The target is a zinc D-Ala-D-Ala carboxypeptidase from Bacteroidales, possibly a single domain of it: MTPNFPLAELLRSPTAQFHSVSNLPGMDELNALMDLAVYLLQPLRNAAGCPVTVTSGYRSPQLNKIVNGAKNSQHMKGQAADCTAPCGADRLLDILQSLNIPFDQAILYRKRNFLHLSYNPSNNRRQIIIKK

The starting binder is a nanobody: QVQLVESGGGLVQAGGSLRLSCAASESISNFFAIGWFRQAPGPEREFVATIVTEIDIPYYRNSVKGRFTISRDNAKNTVYLQMNNMKPEDTAVYYCAAAKGYARFKAEGFDYWGQGTQVTVSS

The site includes the target's helical residues Leu7, Ala8, Leu11, Met27, Leu30, Asn31, Met34 and Asp35, and its loop residues Met1, Pro6, Leu24, Pro25 and Gly26. Numbering runs sequentially along each chain, not by an antibody scheme. All structures and outcomes here are a model's predictions, unverified by experiment.

## Trial 1

The binder's Phe105, in CDR3, packs against the target's Met27, Leu30 and Asn31. Does tyrosine in place of Phe105 bring stronger predicted binding than the starting design has?

Result: No, predicted binding weakens. Tyrosine keeps Met27 and Leu30 but loses Asn31. Its hydroxyl may fit poorly on this largely nonpolar patch. Phe105 stays.

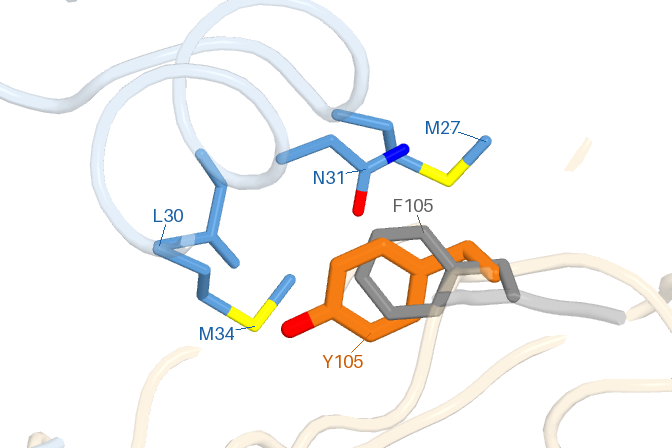
Tyrosine (orange) in place of Phe105 (gray), with the target's Met27, Leu30, Asn31 and Met34 (blue). Here and below, any dashes link polar atoms that lie close in one sampled model; the description keeps to bonds found in a majority of the models.

## Trial 2

Ile57, in CDR2, rests on the target's Leu24. Does valine in place of Ile57 improve or worsen modelled binding?

Result: It improves it, and Val57 is carried forward. The smaller side chain still touches Leu24, so the contacts do not explain the gain.

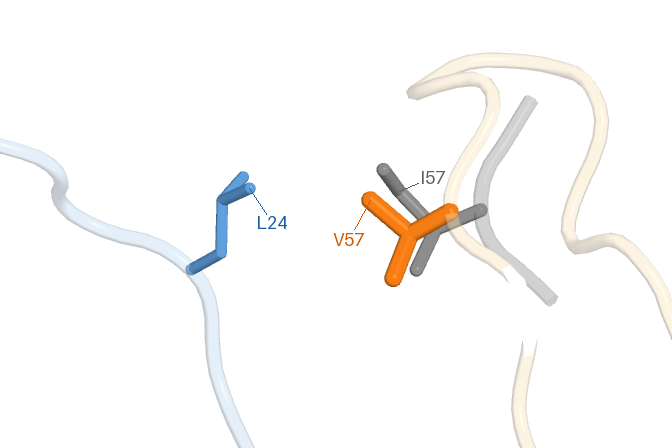
Valine in place of Ile57, with the target's Leu24.

## Trial 3

Val57 has the target's Leu24 as its only partner. Is the target expected to be bound less tightly with alanine in place of Val57?

Result: No, about equally tightly. Alanine makes no steady contact, which suggests that touching Leu24 matters little. Val57 stays.

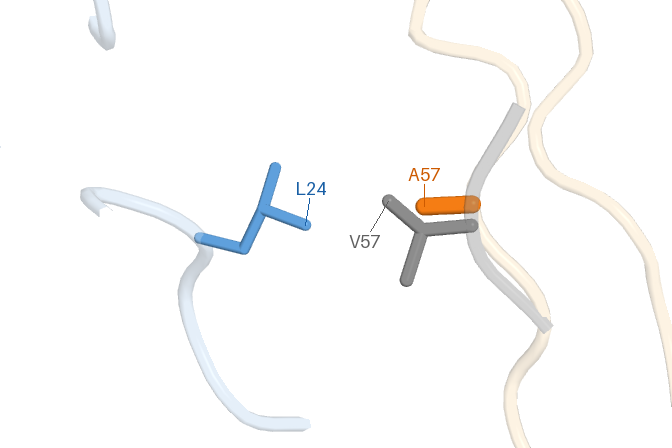
Alanine in place of Val57, with the target's Leu24.

## Trial 4

Ala33, in CDR1, has no steady contact with the target. Does phenylalanine in place of Ala33 leave predicted binding unchanged?

Result: No, it goes up, and Phe33 is kept. The ring makes no steady target contact either. It might support the neighbouring binding loops, but the contacts offer no explanation.

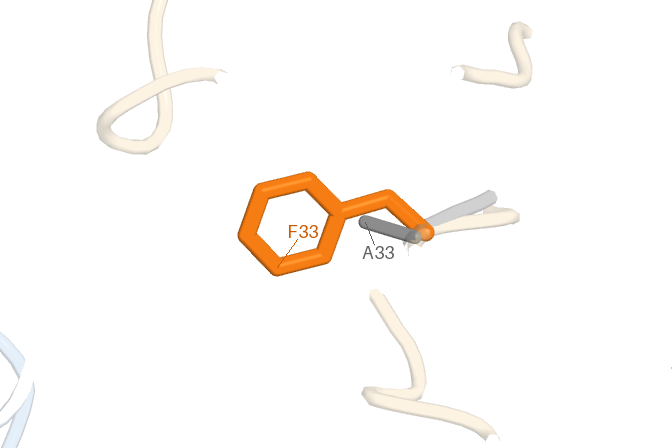
Phenylalanine in place of Ala33, with no target residue close enough to draw.

## Trial 5

Tyr59, in CDR2, hydrogen-bonds to the backbone of the target's Pro25 and packs against Pro25, Gly26, Met27 and Leu30. Does methionine in place of Tyr59 sacrifice computed binding strength?

Result: No, it is roughly preserved. Methionine touches only Gly26 and Met27, so the hydrogen bond appears dispensable. Elsewhere, the binder's Phe33 reaches Leu30 and its Arg104 stops packing on Asn31. Tyr59 stays.

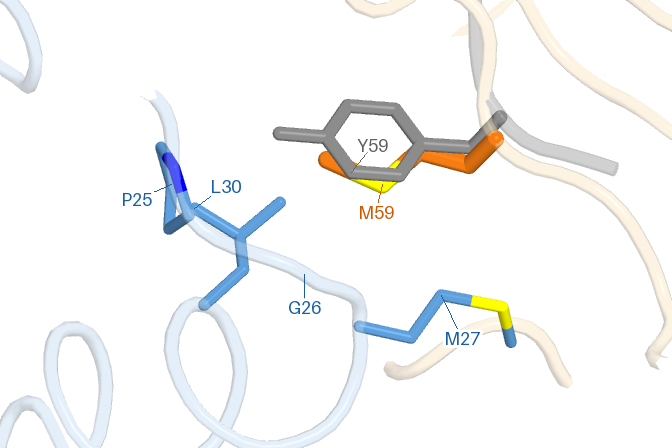
Methionine in place of Tyr59, with the target's Pro25, Gly26, Met27 and Leu30.

## Trial 6

In the best design so far, Phe105 packs against the target's Met27 and Leu30. Does tyrosine in place of Phe105 strengthen predicted binding in this setting?

Result: No, it weakens greatly. Tyrosine keeps Met27 but trades Leu30 for Asn31, while the binder's Phe33 touches Met34. The hydroxyl probably disturbs the ring's nonpolar fit. Phe105 remains.

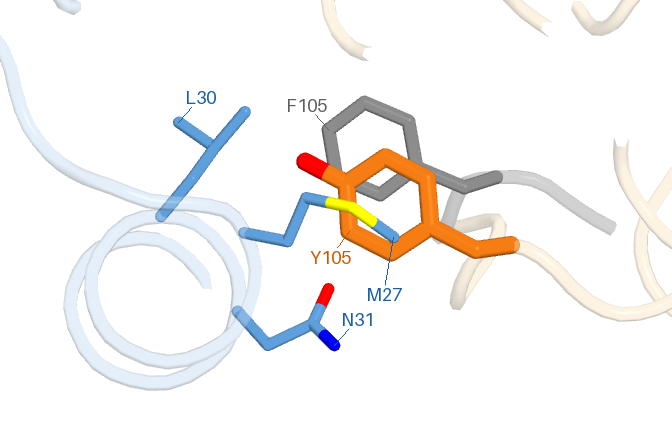
Tyrosine in place of Phe105, with the target's Met27, Leu30 and Asn31.

## Trial 7

Tyr102, in CDR3, packs against the target's Leu30, Asn31 and Met34 and hydrogen-bonds to Asn31, while Phe105 covers Met27 and Leu30. Do arginine in place of Tyr102 and leucine in place of Phe105 improve or worsen modelled binding?

Result: They worsen it sharply, and neither is kept. Arginine touches Met34 and Val38 and forms a salt bridge with Asp35, while leucine holds only Met27. The new charge pair apparently cannot offset the lost aromatic packing, though neither replacement can be blamed alone.

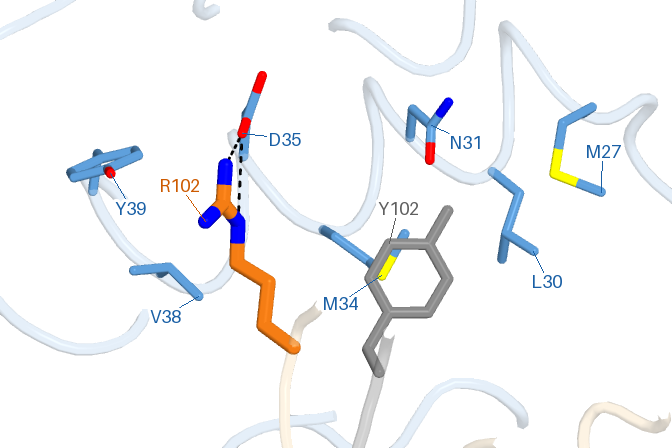
Arginine in place of Tyr102, with target residues including Asn31, Met34, Asp35 and Val38.

## Trial 8

Tyr59 lies across the target's Pro25, Gly26, Met27 and Leu30, hydrogen-bonded to the Pro25 backbone. Is the target expected to be bound less tightly with leucine in place of Tyr59?

Result: Yes, less tightly, so Tyr59 stays. Leucine keeps only Gly26 and Met27, just as methionine does, so lost contacts cannot explain the difference. Its branched shape may adapt less well than methionine's flexible chain.

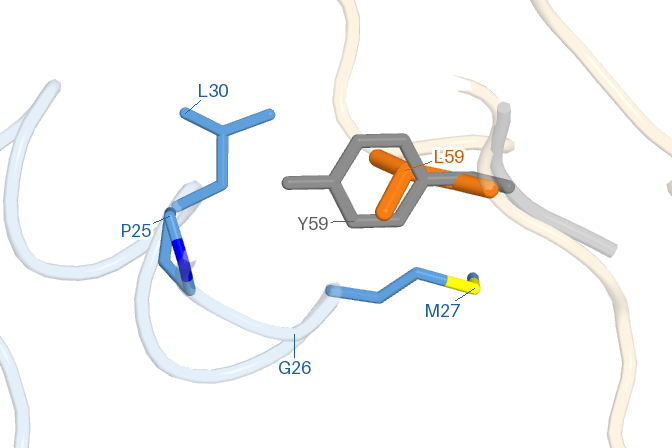
Leucine in place of Tyr59, with the target's Pro25, Gly26, Met27 and Leu30.

## Trial 9

Glu54, in CDR2, packs on the target's Leu7 and hydrogen-bonds to the backbone of Leu7 and Ala8. Tyr102 touches Leu30, Asn31 and Met34, with hydrogen bonds to Asn31. Do aspartate in place of Glu54 and phenylalanine in place of Tyr102 leave predicted binding unchanged?

Result: Yes, essentially, and neither is adopted. Aspartate only grazes Leu7, while phenylalanine still packs against Asn31 and Met34. Both positions lose their hydrogen bonds, which suggests these add little, unless the two replacements offset each other.

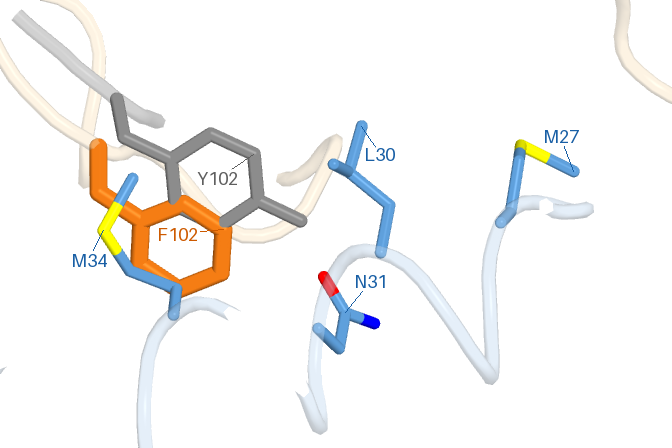
Phenylalanine in place of Tyr102, with the target's Met27, Leu30, Asn31 and Met34.

## Trial 10

Ile55, in CDR2, packs against the target's Leu7 and Leu11. Does arginine in place of Ile55 sacrifice computed binding strength?

Result: Yes, a great deal of it. Arginine touches Leu7 and Ala8 but loses Leu11. A long, charged side chain probably suits this pair of leucines poorly. Ile55 stays.

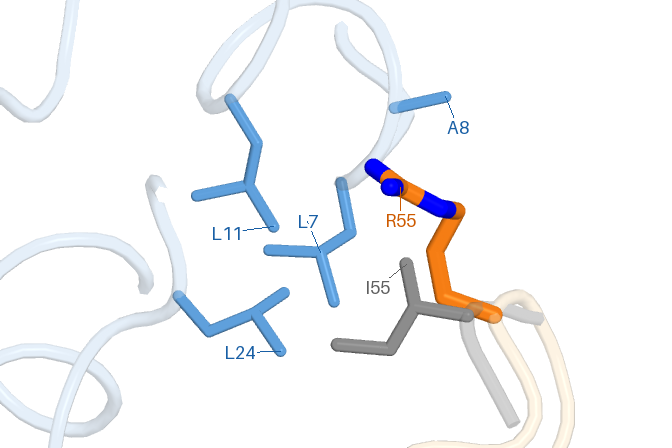
Arginine in place of Ile55, with the target's Leu7, Ala8, Leu11 and Leu24.

## Trial 11

Glu54 hydrogen-bonds to the target's backbone at Leu7 and Ala8, and Ile55 covers Leu7 and Leu11. Do prolines in place of both Glu54 and Ile55 bring stronger predicted binding?

Result: No, it weakens, and both are dropped. The binder's Pro54 loses the hydrogen bonds and merely brushes Leu7, although Pro55 retains both leucines. Contacts also shift elsewhere, so consecutive prolines may distort the loop.

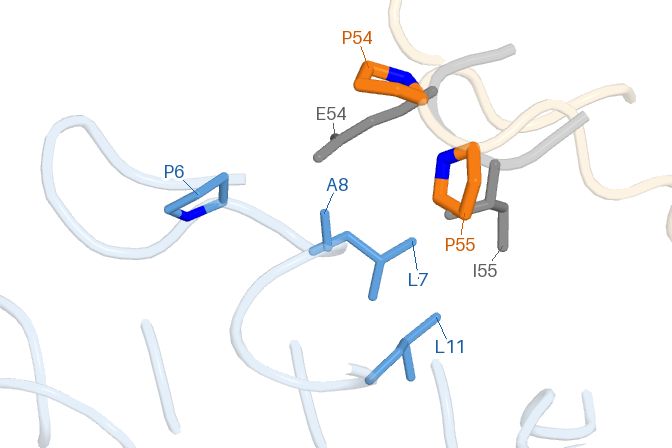
Prolines in place of Glu54 and Ile55, with the target's Pro6, Leu7, Ala8 and Leu11.

## Trial 12

Ile55 sits on the target's Leu7 and Leu11, and Phe105 on Met27 and Leu30. Do serine in place of Ile55 and glutamine in place of Phe105 improve or worsen modelled binding?

Result: They worsen it greatly, and neither is kept. Serine hardly reaches Leu7, while glutamine keeps Met27, loses Leu30 and hydrogen-bonds to Asn31. Thinner hydrophobic packing at both patches is the likely cost, with each replacement's share unknown.

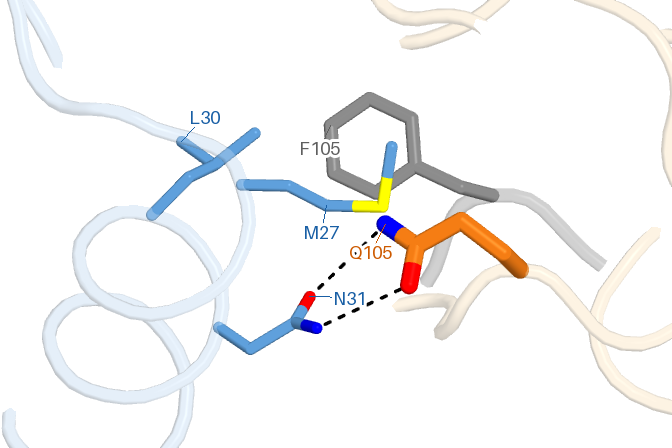
Glutamine in place of Phe105, with the target's Met27, Leu30 and Asn31.

## Trial 13

Thr53, in CDR2, makes no steady target contact. Arg104, in CDR3, packs on the target's Asn31 and forms a salt bridge with Asp35. Is the target expected to be bound less tightly with isoleucine in place of Thr53 and tyrosine in place of Arg104?

Result: No, more tightly, and both are carried forward. Tyrosine packs against Asn31 and Met34 and hydrogen-bonds to Asp35, while the binder's Tyr102 gains Met1. The added packing may outweigh the lost salt bridge. Ile53 has no steady target contact but could contribute indirectly.

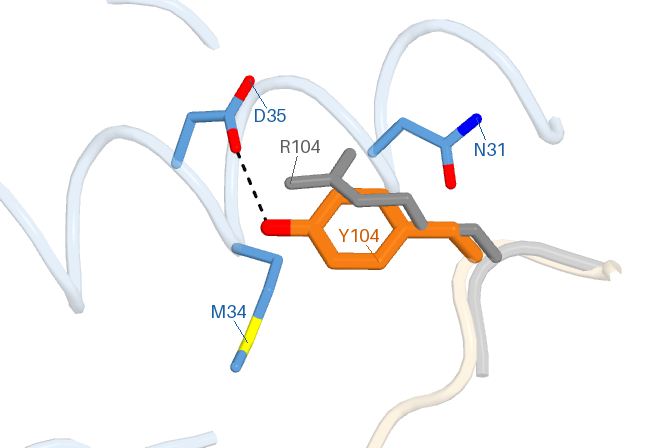
Tyrosine in place of Arg104, with the target's Asn31, Met34 and Asp35.

## Trial 14

Glu54 hydrogen-bonds to the target's backbone at Leu7 and Ala8. Tyr102 now touches Met1, Leu30, Asn31 and Met34, with hydrogen bonds to Leu30 and Asn31. Do tryptophan in place of Glu54 and aspartate in place of Tyr102 leave predicted binding unchanged?

Result: No, it falls steeply, and both are discarded. The model cannot place this binder reliably, so its contacts are unknown. Crowding near Leu7 or a charge on the nonpolar surface could be responsible.

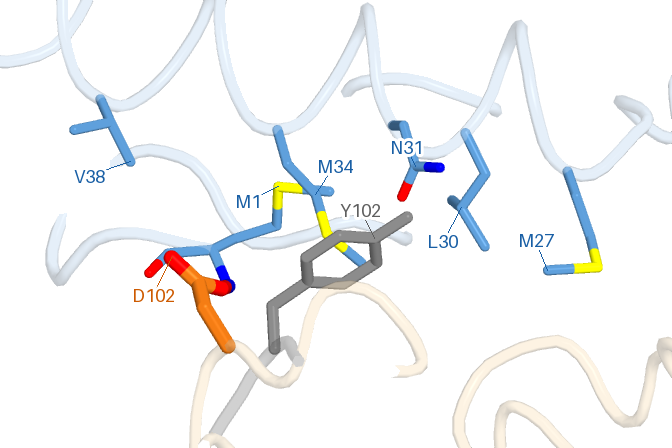
Aspartate in place of Tyr102 in an uncertain pose, with target residues including Met1, Leu30, Asn31 and Met34.

## Trial 15

With Tyr104 beside it, Phe105 touches the target's Met27, Leu30 and Asn31. Does tyrosine in place of Phe105 sacrifice computed binding strength here?

Result: Yes, heavily. Tyrosine loses Leu30, and the binder's Tyr102 also loses Leu30 and its hydrogen bonds to the target's backbone. The hydroxyl may unsettle neighbouring CDR3 contacts as well as the ring's own. Phe105 stays.

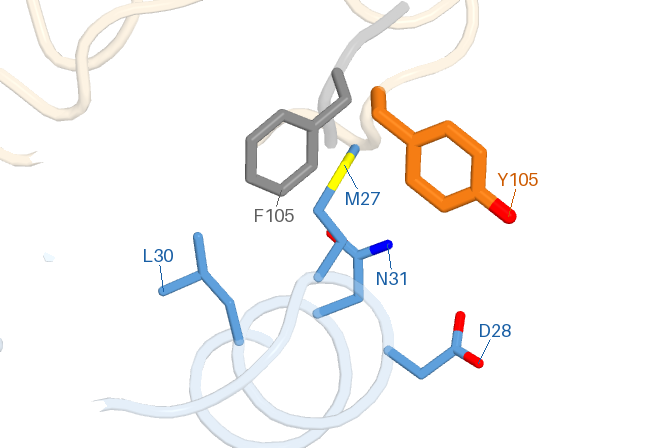
Tyrosine in place of Phe105, with the target's Met27, Asp28, Leu30 and Asn31.

## Trial 16

Ile55 covers the target's Leu7 and Leu11, while Tyr102 spans Met1, Leu30, Asn31 and Met34. Do leucine in place of Ile55 and valine in place of Tyr102 bring stronger predicted binding?

Result: No, it weakens, and neither is kept. Leucine preserves both contacts, whereas valine reaches only Met34. The missing ring is the likelier cause, though the pair is tested only together.

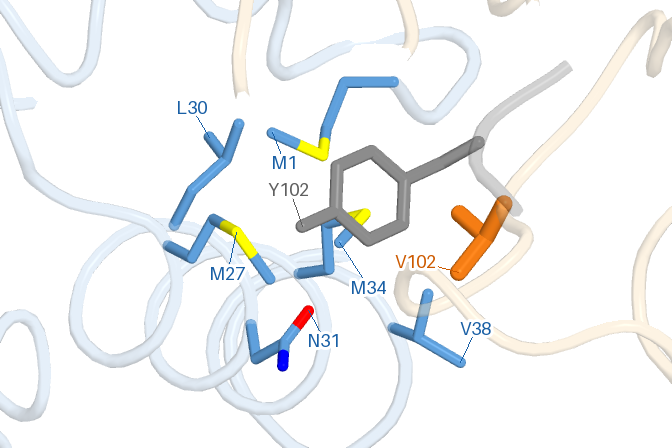
Valine in place of Tyr102, with target residues including Met1, Leu30, Asn31 and Met34.

## What the target favors

The best design overall comes from trial 13 and carries Phe33, Ile53, Val57 and Tyr104. It has a confidently modelled interface and is predicted to bind far better than the start: QVQLVESGGGLVQAGGSLRLSCAASESISNFFFIGWFRQAPGPEREFVATIVIEIDVPYYRNSVKGRFTISRDNAKNTVYLQMNNMKPEDTAVYYCAAAKGYAYFKAEGFDYWGQGTQVTVSS

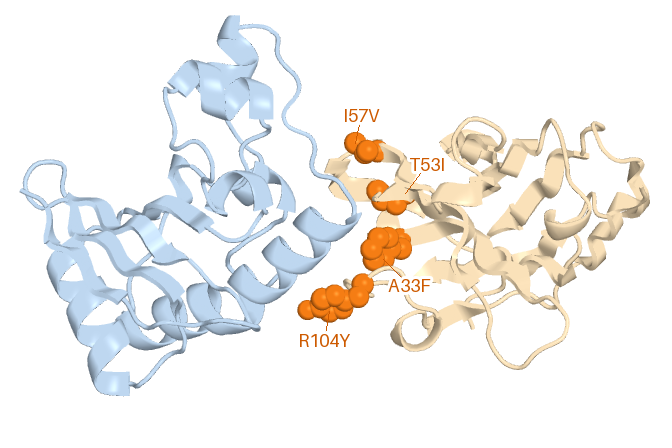
The final complex, with the target pale blue, the binder pale orange and the side chains that differ from the start as orange spheres.

The predictions favor aromatic CDR3 side chains over the target's Met27, Leu30, Asn31 and Met34. That means phenylalanine at binder position 105, a ring at 102, and tyrosine at 104, where it also reaches Asp35, although that gain is shared with Ile53. In CDR2, they favor a hydrophobic residue such as isoleucine at 55 against the target's Leu7 and Leu11, valine or alanine at 57, and tyrosine or methionine at 59. Phe33 helps without steady target contact, and individual hydrogen bonds appear less important than nonpolar fit.

The predictions disfavor tyrosine at 105, arginine at 55 and leucine at 59. They also disfavor paired prolines at 54 and 55, and every tested combination that removes the ring from 102 or 105.